Antibody replacements against a molybdopterin synthase subunit

The target is the molybdopterin synthase sulfur carrier subunit from Bursaphelenchus, or possibly one domain of it. The site spans helical residues and neighboring strands and loops. All structures and outcomes here come from computation, with no experimental check.

Target: MPVKVLLFGKAAELAGKKETFLEVHGEIRYETLLSNVFDSLPELNTIRENCVIAVDQKYGSTNEWFHIKDNTEIAIIPPLSGG

Starting antibody Fv: VH: EVQLQESGPSLVKPSQTLSLTCSVTGDSVTYRAQSWIRKFPGNKLEYMGYIDVIGSTYYHPSLKSRISITRDTSKNQYYLQLNSVTTEDTATYYCASGQNSVWGAGTTVTVSS VL: DIVLTQSPATLSVTPGDSVSLSCRASQSVSSLLHWYQQKSHESPRLLIKYATTLESGIPSRFSGSGSGTDFTLSINSVETEDFGMYFCQQLYDLPFTFGGGTKLEIK

In silico complex, binder last:
């Protein structure tokens, strides 16, 4: 089952959509989730090093494990420029 | 284990359409973006374009008027169509996935009368 | 298009030598650069992803370094199976261009 992916800011601009669905399943580390997202959507590459992936509204961190289910929501949060 | 295999003609006449198939096993064609890359005589590699997991395509600007990349999820296959070929399209054609961690074996296509 | 310049074009070495291959980008590509090996009659094989990350199954004698515009692939103690072509590819901006390659050959 594809999992809902929300795209914010620059991510939405690059993808041309605010929402999409990806095939991401099961037990996965943050780094692997990051790779799967960008392997699926190469148009997002320019923001890869500075974006954060959130799972069910919680920002992911390096080495964290997630259990991705059919009702999981993934968010691609690009870098903010207001700094 | 993901594997990709190109298939199609090895010889195409000028002005015809080149059609290639990439067959994927071990993974769904919808799990990763699928790209086509070609290698010219003289070892020059050219990134031709991709189709991403949601079906959006990118084409190299120099090819945009004559290239099409499509997929068939029921057959687990991706396709390249290149219209109006010339001898300059003679190359080895590769399909690749995952920004490009997995490559097919390649298929050599000669465009000649 | 971002141009990748690889040097040297050909590198002749004896097995056991340590070597470095250069890839220089015409503008910053951050760390979004991959290295590939292609032996005669084979398809390209991913060695290093994102400038420094060794792909699973690749021997530890391969390593990558650099970011921005200057990248290096290093092979510590070249083995006979390492001879062939090496390409870099940037994945920062479309089209995802390749370098012209470095041929690693036996001296």

H: and L: mark the antibody's heavy and light chains, each numbered sequentially; unprefixed residues belong to the target. Initially, the heavy chain meets the target around L22 and N36 to N45, and the light chain mainly from N45 to E49. Each mutant is built on and compared with the parent sequence, the best design so far, which changes only where stated.

Q: What does L:S31->N do in CDR-L1?

A: Predicted binding is unchanged. Serine only grazes E49 and asparagine finds no steady partner, so little seems to be at stake.

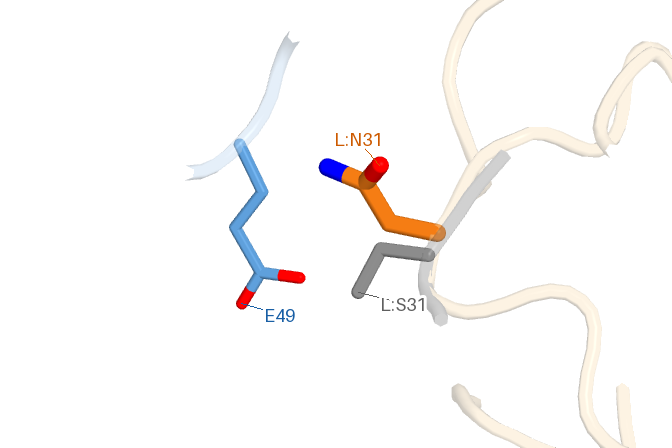
L:S31->N near E49, with old side chains gray, new ones orange and target residues blue. Throughout, dashed lines are the polar contacts of just the one model drawn; the description keeps to bonds found in a majority of the models.

Q: How does H:A33->D fare in CDR-H1?

A: It is predicted to weaken binding greatly. Alanine lies against P42 and forms a backbone hydrogen bond with D39, whereas the mutant cannot be placed reliably. A larger, negative side chain probably fits poorly beside proline and an acid.

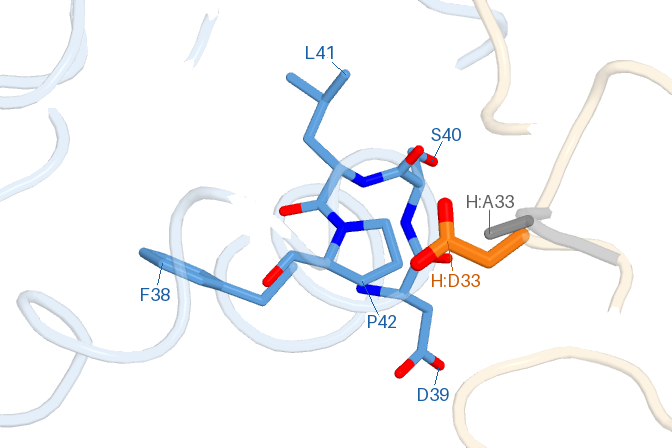
H:A33->D laid onto the earlier pose, beside D39 and P42.

Q: What about L:L32->R in CDR-L1 with L:L91->D in CDR-L3?

A: The pair brings a large predicted loss. L:L32 brushes N45 and E49, and the L:L91 backbone hydrogen-bonds to N45; the mutant's placement is uncertain. Partly burying new charges may be costly, but either replacement could be responsible.

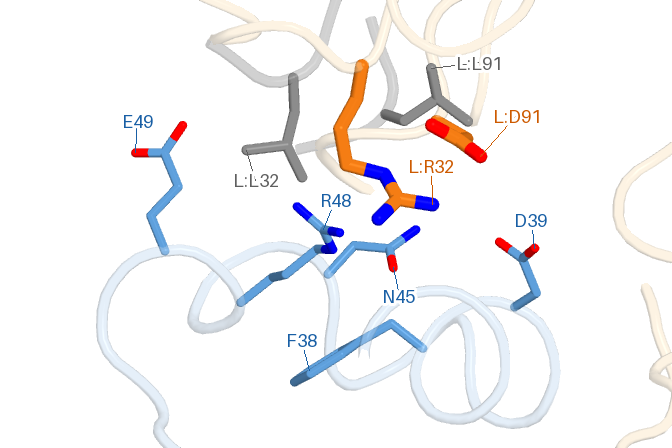
L:L32->R and L:L91->D near N45, R48 and E49.

Q: What follows from L:S30->N in CDR-L1?

A: Predicted binding is improved, and this mutant becomes the parent sequence. Serine's hydrogen bond to E49 gives way to asparagine resting against that residue, while L:L32 gains contact with R48. The closer fit may outweigh the lost bond.

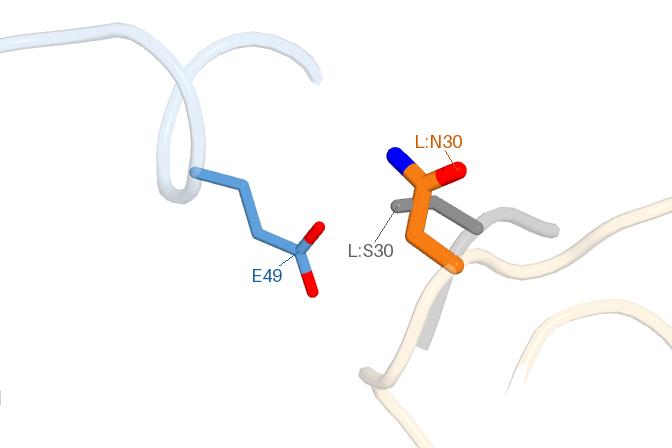
L:S30->N beside E49.

Q: How do H:Y31->R, H:Q99->R and L:L91->S fare together?

A: Predicted binding is sharply reduced. In the parent, H:Y31 in CDR-H1 leans on E23, H:Q99 in CDR-H3 hydrogen-bonds to N45 and the F38 backbone, and the L:L91 backbone bonds to N45. The mutant has no dependable pose, and the cause cannot be singled out.

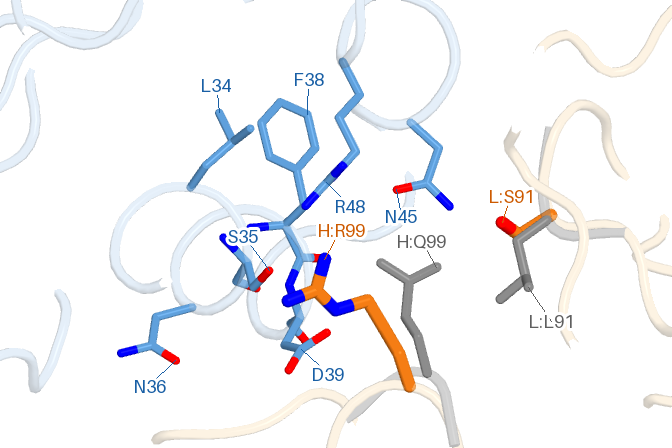
H:Q99->R and L:L91->S laid onto the earlier pose, near F38, D39 and N45.

Q: What happens with L:L32->G and, in CDR-L3, L:Y92->H?

A: Predicted binding stays about the same. Glycine gives up leucine's contacts with N45, R48 and E49. Histidine sits against T46 as tyrosine does and adds a backbone hydrogen bond to it. The effects may cancel, or both may be small.

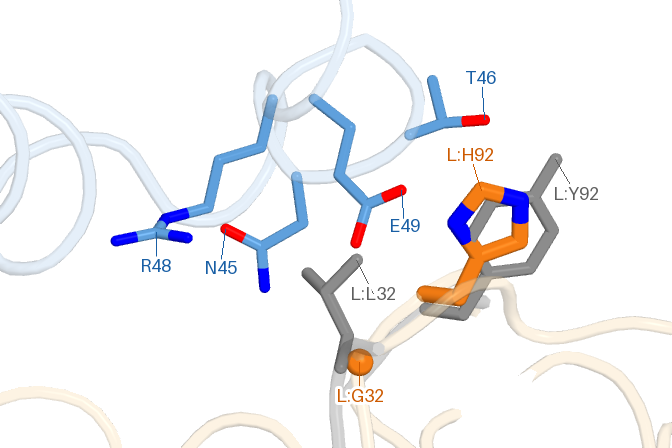
L:Y92->H and L:L32->G near N45, T46, R48 and E49.

Q: What comes of H:D52->Q and H:S56->D in CDR-H2, plus H:Q99->N?

A: They give a predicted gain, and all enter the parent sequence. H:Q52 hydrogen-bonds to E43, where aspartate brought a like charge. H:D56 forms a salt bridge with K17, where serine had no steady partner. H:N99 keeps the bonds to F38 and N45, trading P42 contact for a bond to D39.

Nearby, H:I54 gains F21, H:V53 loses S40 and L41, and L:Y50 and L:Y92 gain hydrogen bonds to R48 and T46. Better charge matching is a plausible reason, though no replacement is isolated.

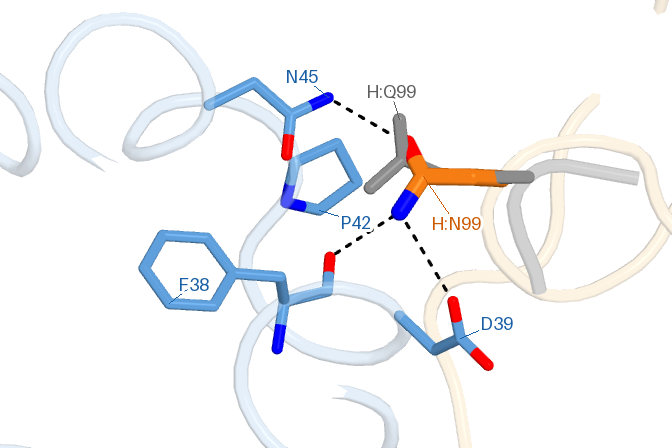
H:Q99->N among F38, D39, P42 and N45.

Q: What do H:Y31->F and H:R32->K do in CDR-H1?

A: No real change in binding is predicted. Phenylalanine preserves the E23 contact and the backbone bond to S40. Lysine still touches D39 but lacks arginine's salt bridge, suggesting that this bridge is dispensable here.

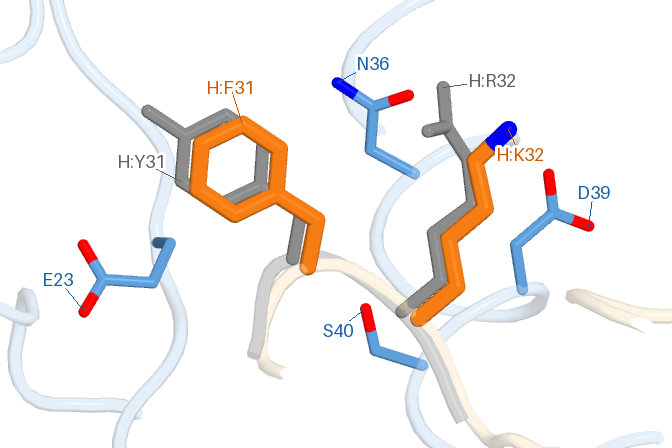
H:Y31->F and H:R32->K near E23, D39 and S40.

Q: How does H:I54->Y in CDR-H2 fare with H:N99->Y?

A: The result is a large predicted loss. Isoleucine rests on F21 and asparagine bonds to F38, D39 and N45, but the mutant yields no trustworthy arrangement. A bulky ring may disrupt that polar network, although either tyrosine could be the cause.

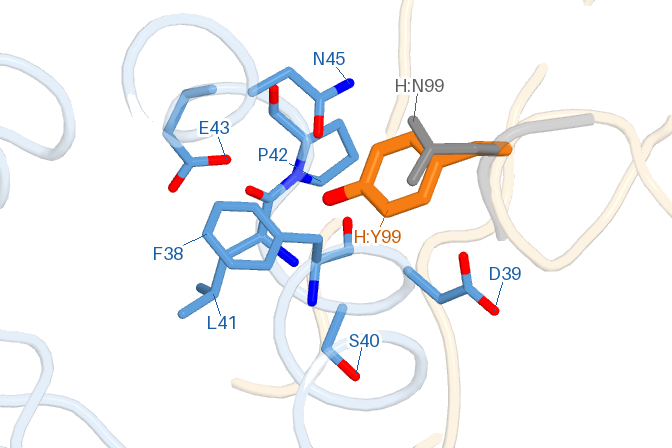
H:N99->Y laid onto the earlier pose, near F38, D39 and N45.

Q: What is the effect of L:Y50->D in CDR-L2?

A: It is predicted to weaken binding. Tyrosine lies along R48 and hydrogen-bonds to it; aspartate makes a salt bridge instead. H:N99 loses its bonds to F38 and N45, and L:S31 its backbone bond to E49. The charge pair apparently cannot make up for the ring and these bonds.

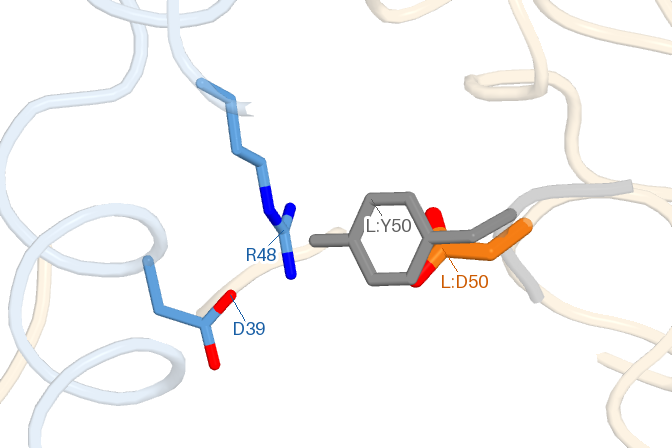
L:Y50->D with D39 and R48.

Q: And H:G98->N in CDR-H3?

A: Predicted binding is greatly reduced. Both residues only skim D39, but the backbone bonds from H:Y31 to S40 and H:A33 to D39 disappear, as does H:R32's contact with D39, while L:Y50 gains a bond to D39. The added side chain probably displaces CDR-H1.

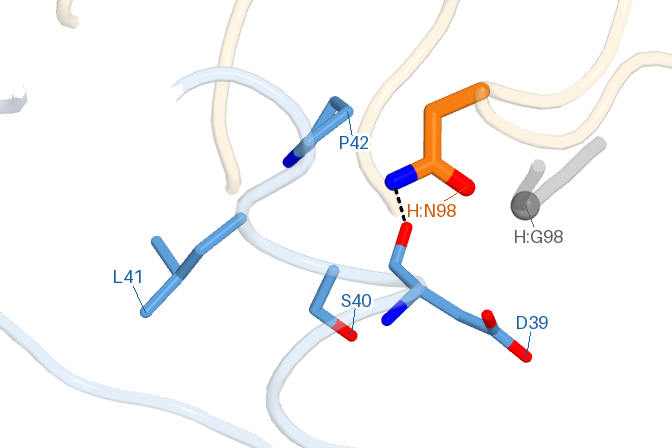
H:G98->N near D39, S40, L41 and P42.

Q: What results from H:Q52->E with L:N30->S?

A: Together they are predicted to weaken binding considerably. Glutamate bridges to K17 but replaces the hydrogen bond to E43 with a like charge. Serine returns to hydrogen-bonding E49, and L:Y92 loses a backbone bond to T46. Repulsion and the reversal of an earlier predicted gain may both contribute.

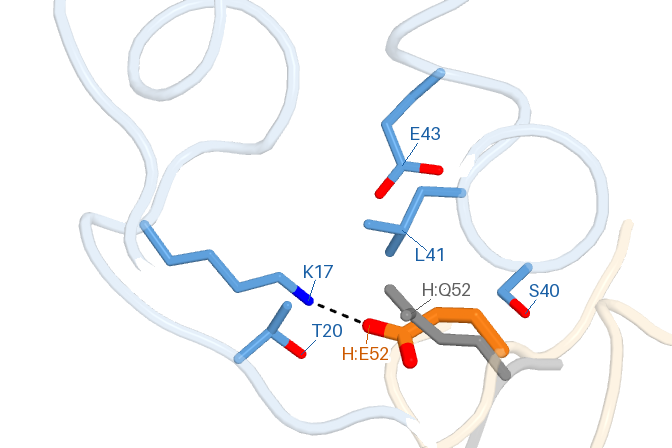
H:Q52->E near K17 and E43.

Q: How does H:V53->I in CDR-H2 fare with L:N30->G and L:S31->R?

A: Predicted binding is reduced. Isoleucine adds S40 to valine's L22 contact, and arginine turns serine's side-chain hydrogen bond with E49 into a salt bridge. Glycine, unlike asparagine, hardly reaches E49, which may outweigh these additions, but the effects cannot be separated.

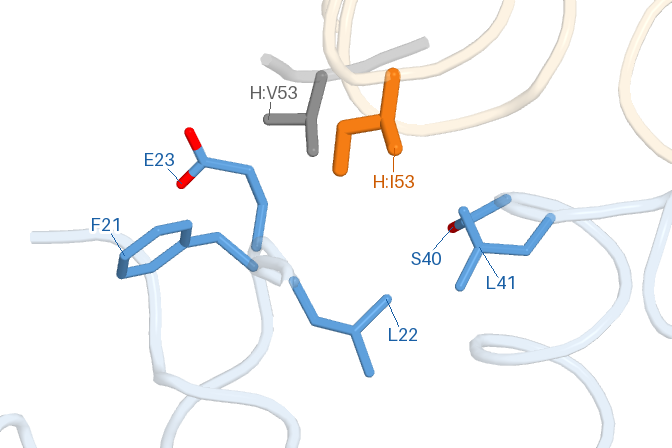
H:V53->I near L22 and S40.

Q: What does L:N30->T do?

A: It produces a predicted loss. Threonine makes only glancing contact with E49, perhaps because its shorter, branched side chain cannot lie where asparagine does.

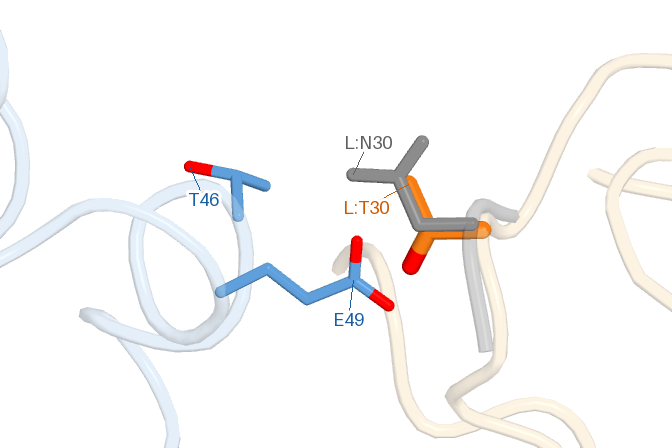
L:N30->T near T46 and E49.

Q: What does H:Y31->F do alone?

A: Predicted binding is unchanged. The ring still meets E23 and the backbone still bonds to S40, so the hydroxyl appears unnecessary.

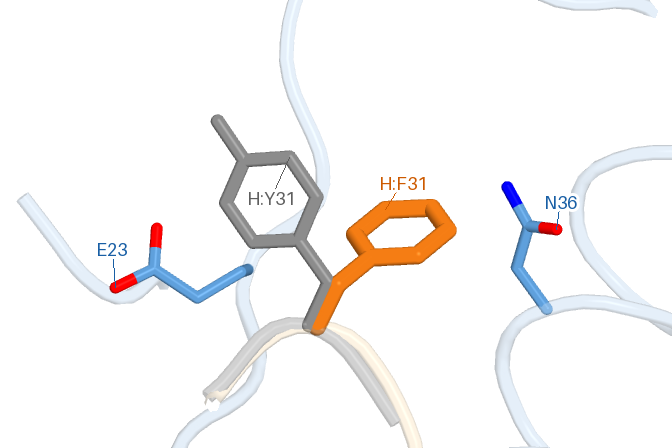
H:Y31->F near E23 and N36.

Q: How about L:N30->F?

A: Binding is predicted to weaken. Though larger than asparagine, phenylalanine scarcely contacts E49. The bonds from L:Y50 to R48 and between the L:Y92 and T46 backbones are lost, and H:V53 shifts from L22 to S40. Shape and polarity seem to matter more here than size.

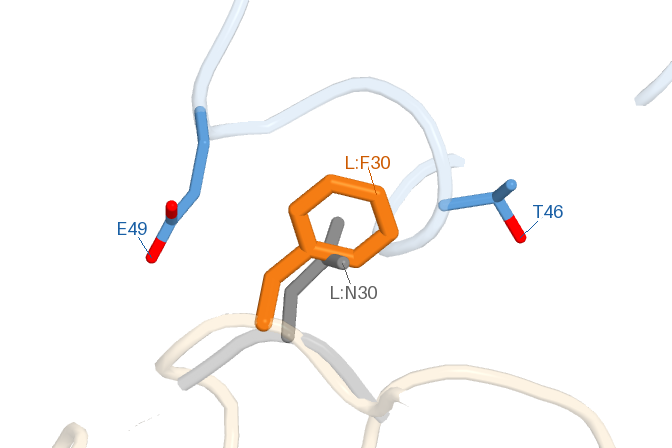
L:N30->F near T46 and E49.

Q: What happens when H:Y31->F accompanies H:V53->P?

A: The pair is predicted to strengthen binding, and both are kept. Phenylalanine retains tyrosine's contacts. Proline touches S40 as well as valine's partner L22, and H:Q52 gains L41. Since H:Y31->F alone is neutral, proline is the likely source. Isoleucine reaches the same residues, so proline may also help by stiffening the loop.

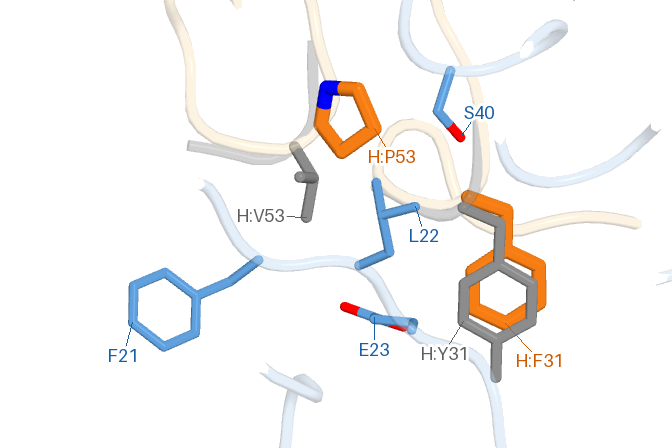
H:Y31->F and H:V53->P near L22, E23 and S40.

This mutant is the best overall, with a confidently modelled interface and a large predicted gain over the start. It carries H:Y31->F, H:D52->Q, H:V53->P, H:S56->D, H:Q99->N and L:S30->N.

Final sequence: VH: EVQLQESGPSLVKPSQTLSLTCSVTGDSVTFRAQSWIRKFPGNKLEYMGYIQPIGDTYYHPSLKSRISITRDTSKNQYYLQLNSVTTEDTATYYCASGNNSVWGAGTTVTVSS VL: DIVLTQSPATLSVTPGDSVSLSCRASQSVNSLLHWYQQKSHESPRLLIKYATTLESGIPSRFSGSGSGTDFTLSINSVETEDFGMYFCQQLYDLPFTFGGGTKLEIK

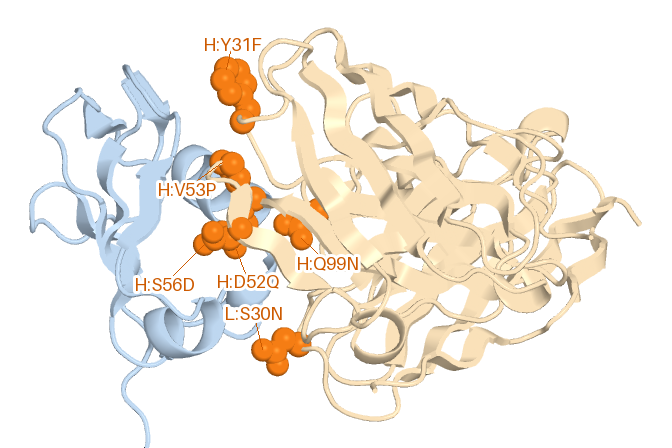
The whole final complex, with the target pale blue, the binder pale orange and side chains that differ from the start as orange spheres.

The predictions favor a close fit along D39 to P42, with small H:A33 and H:G98 and intact CDR-H1 backbone bonds. Around this core they favor an aromatic ring at H:31 against E23 and proline at H:53 against L22 and S40. Neutral amides at H:52 and H:99, facing E43 and N45, are favored as a set with aspartate at H:56 facing K17. H:Y50 and L:F96 lie against P42 throughout the retained designs but are untested.

On the light chain, the predictions favor asparagine at L:30 beside E49 and tyrosine at L:50 along R48. They argue against aspartate at H:33 or L:50 and asparagine at H:98, and less directly against an acid at H:52 or bulk at H:99. A new salt bridge alone is no assurance of a predicted gain when the surrounding fit suffers.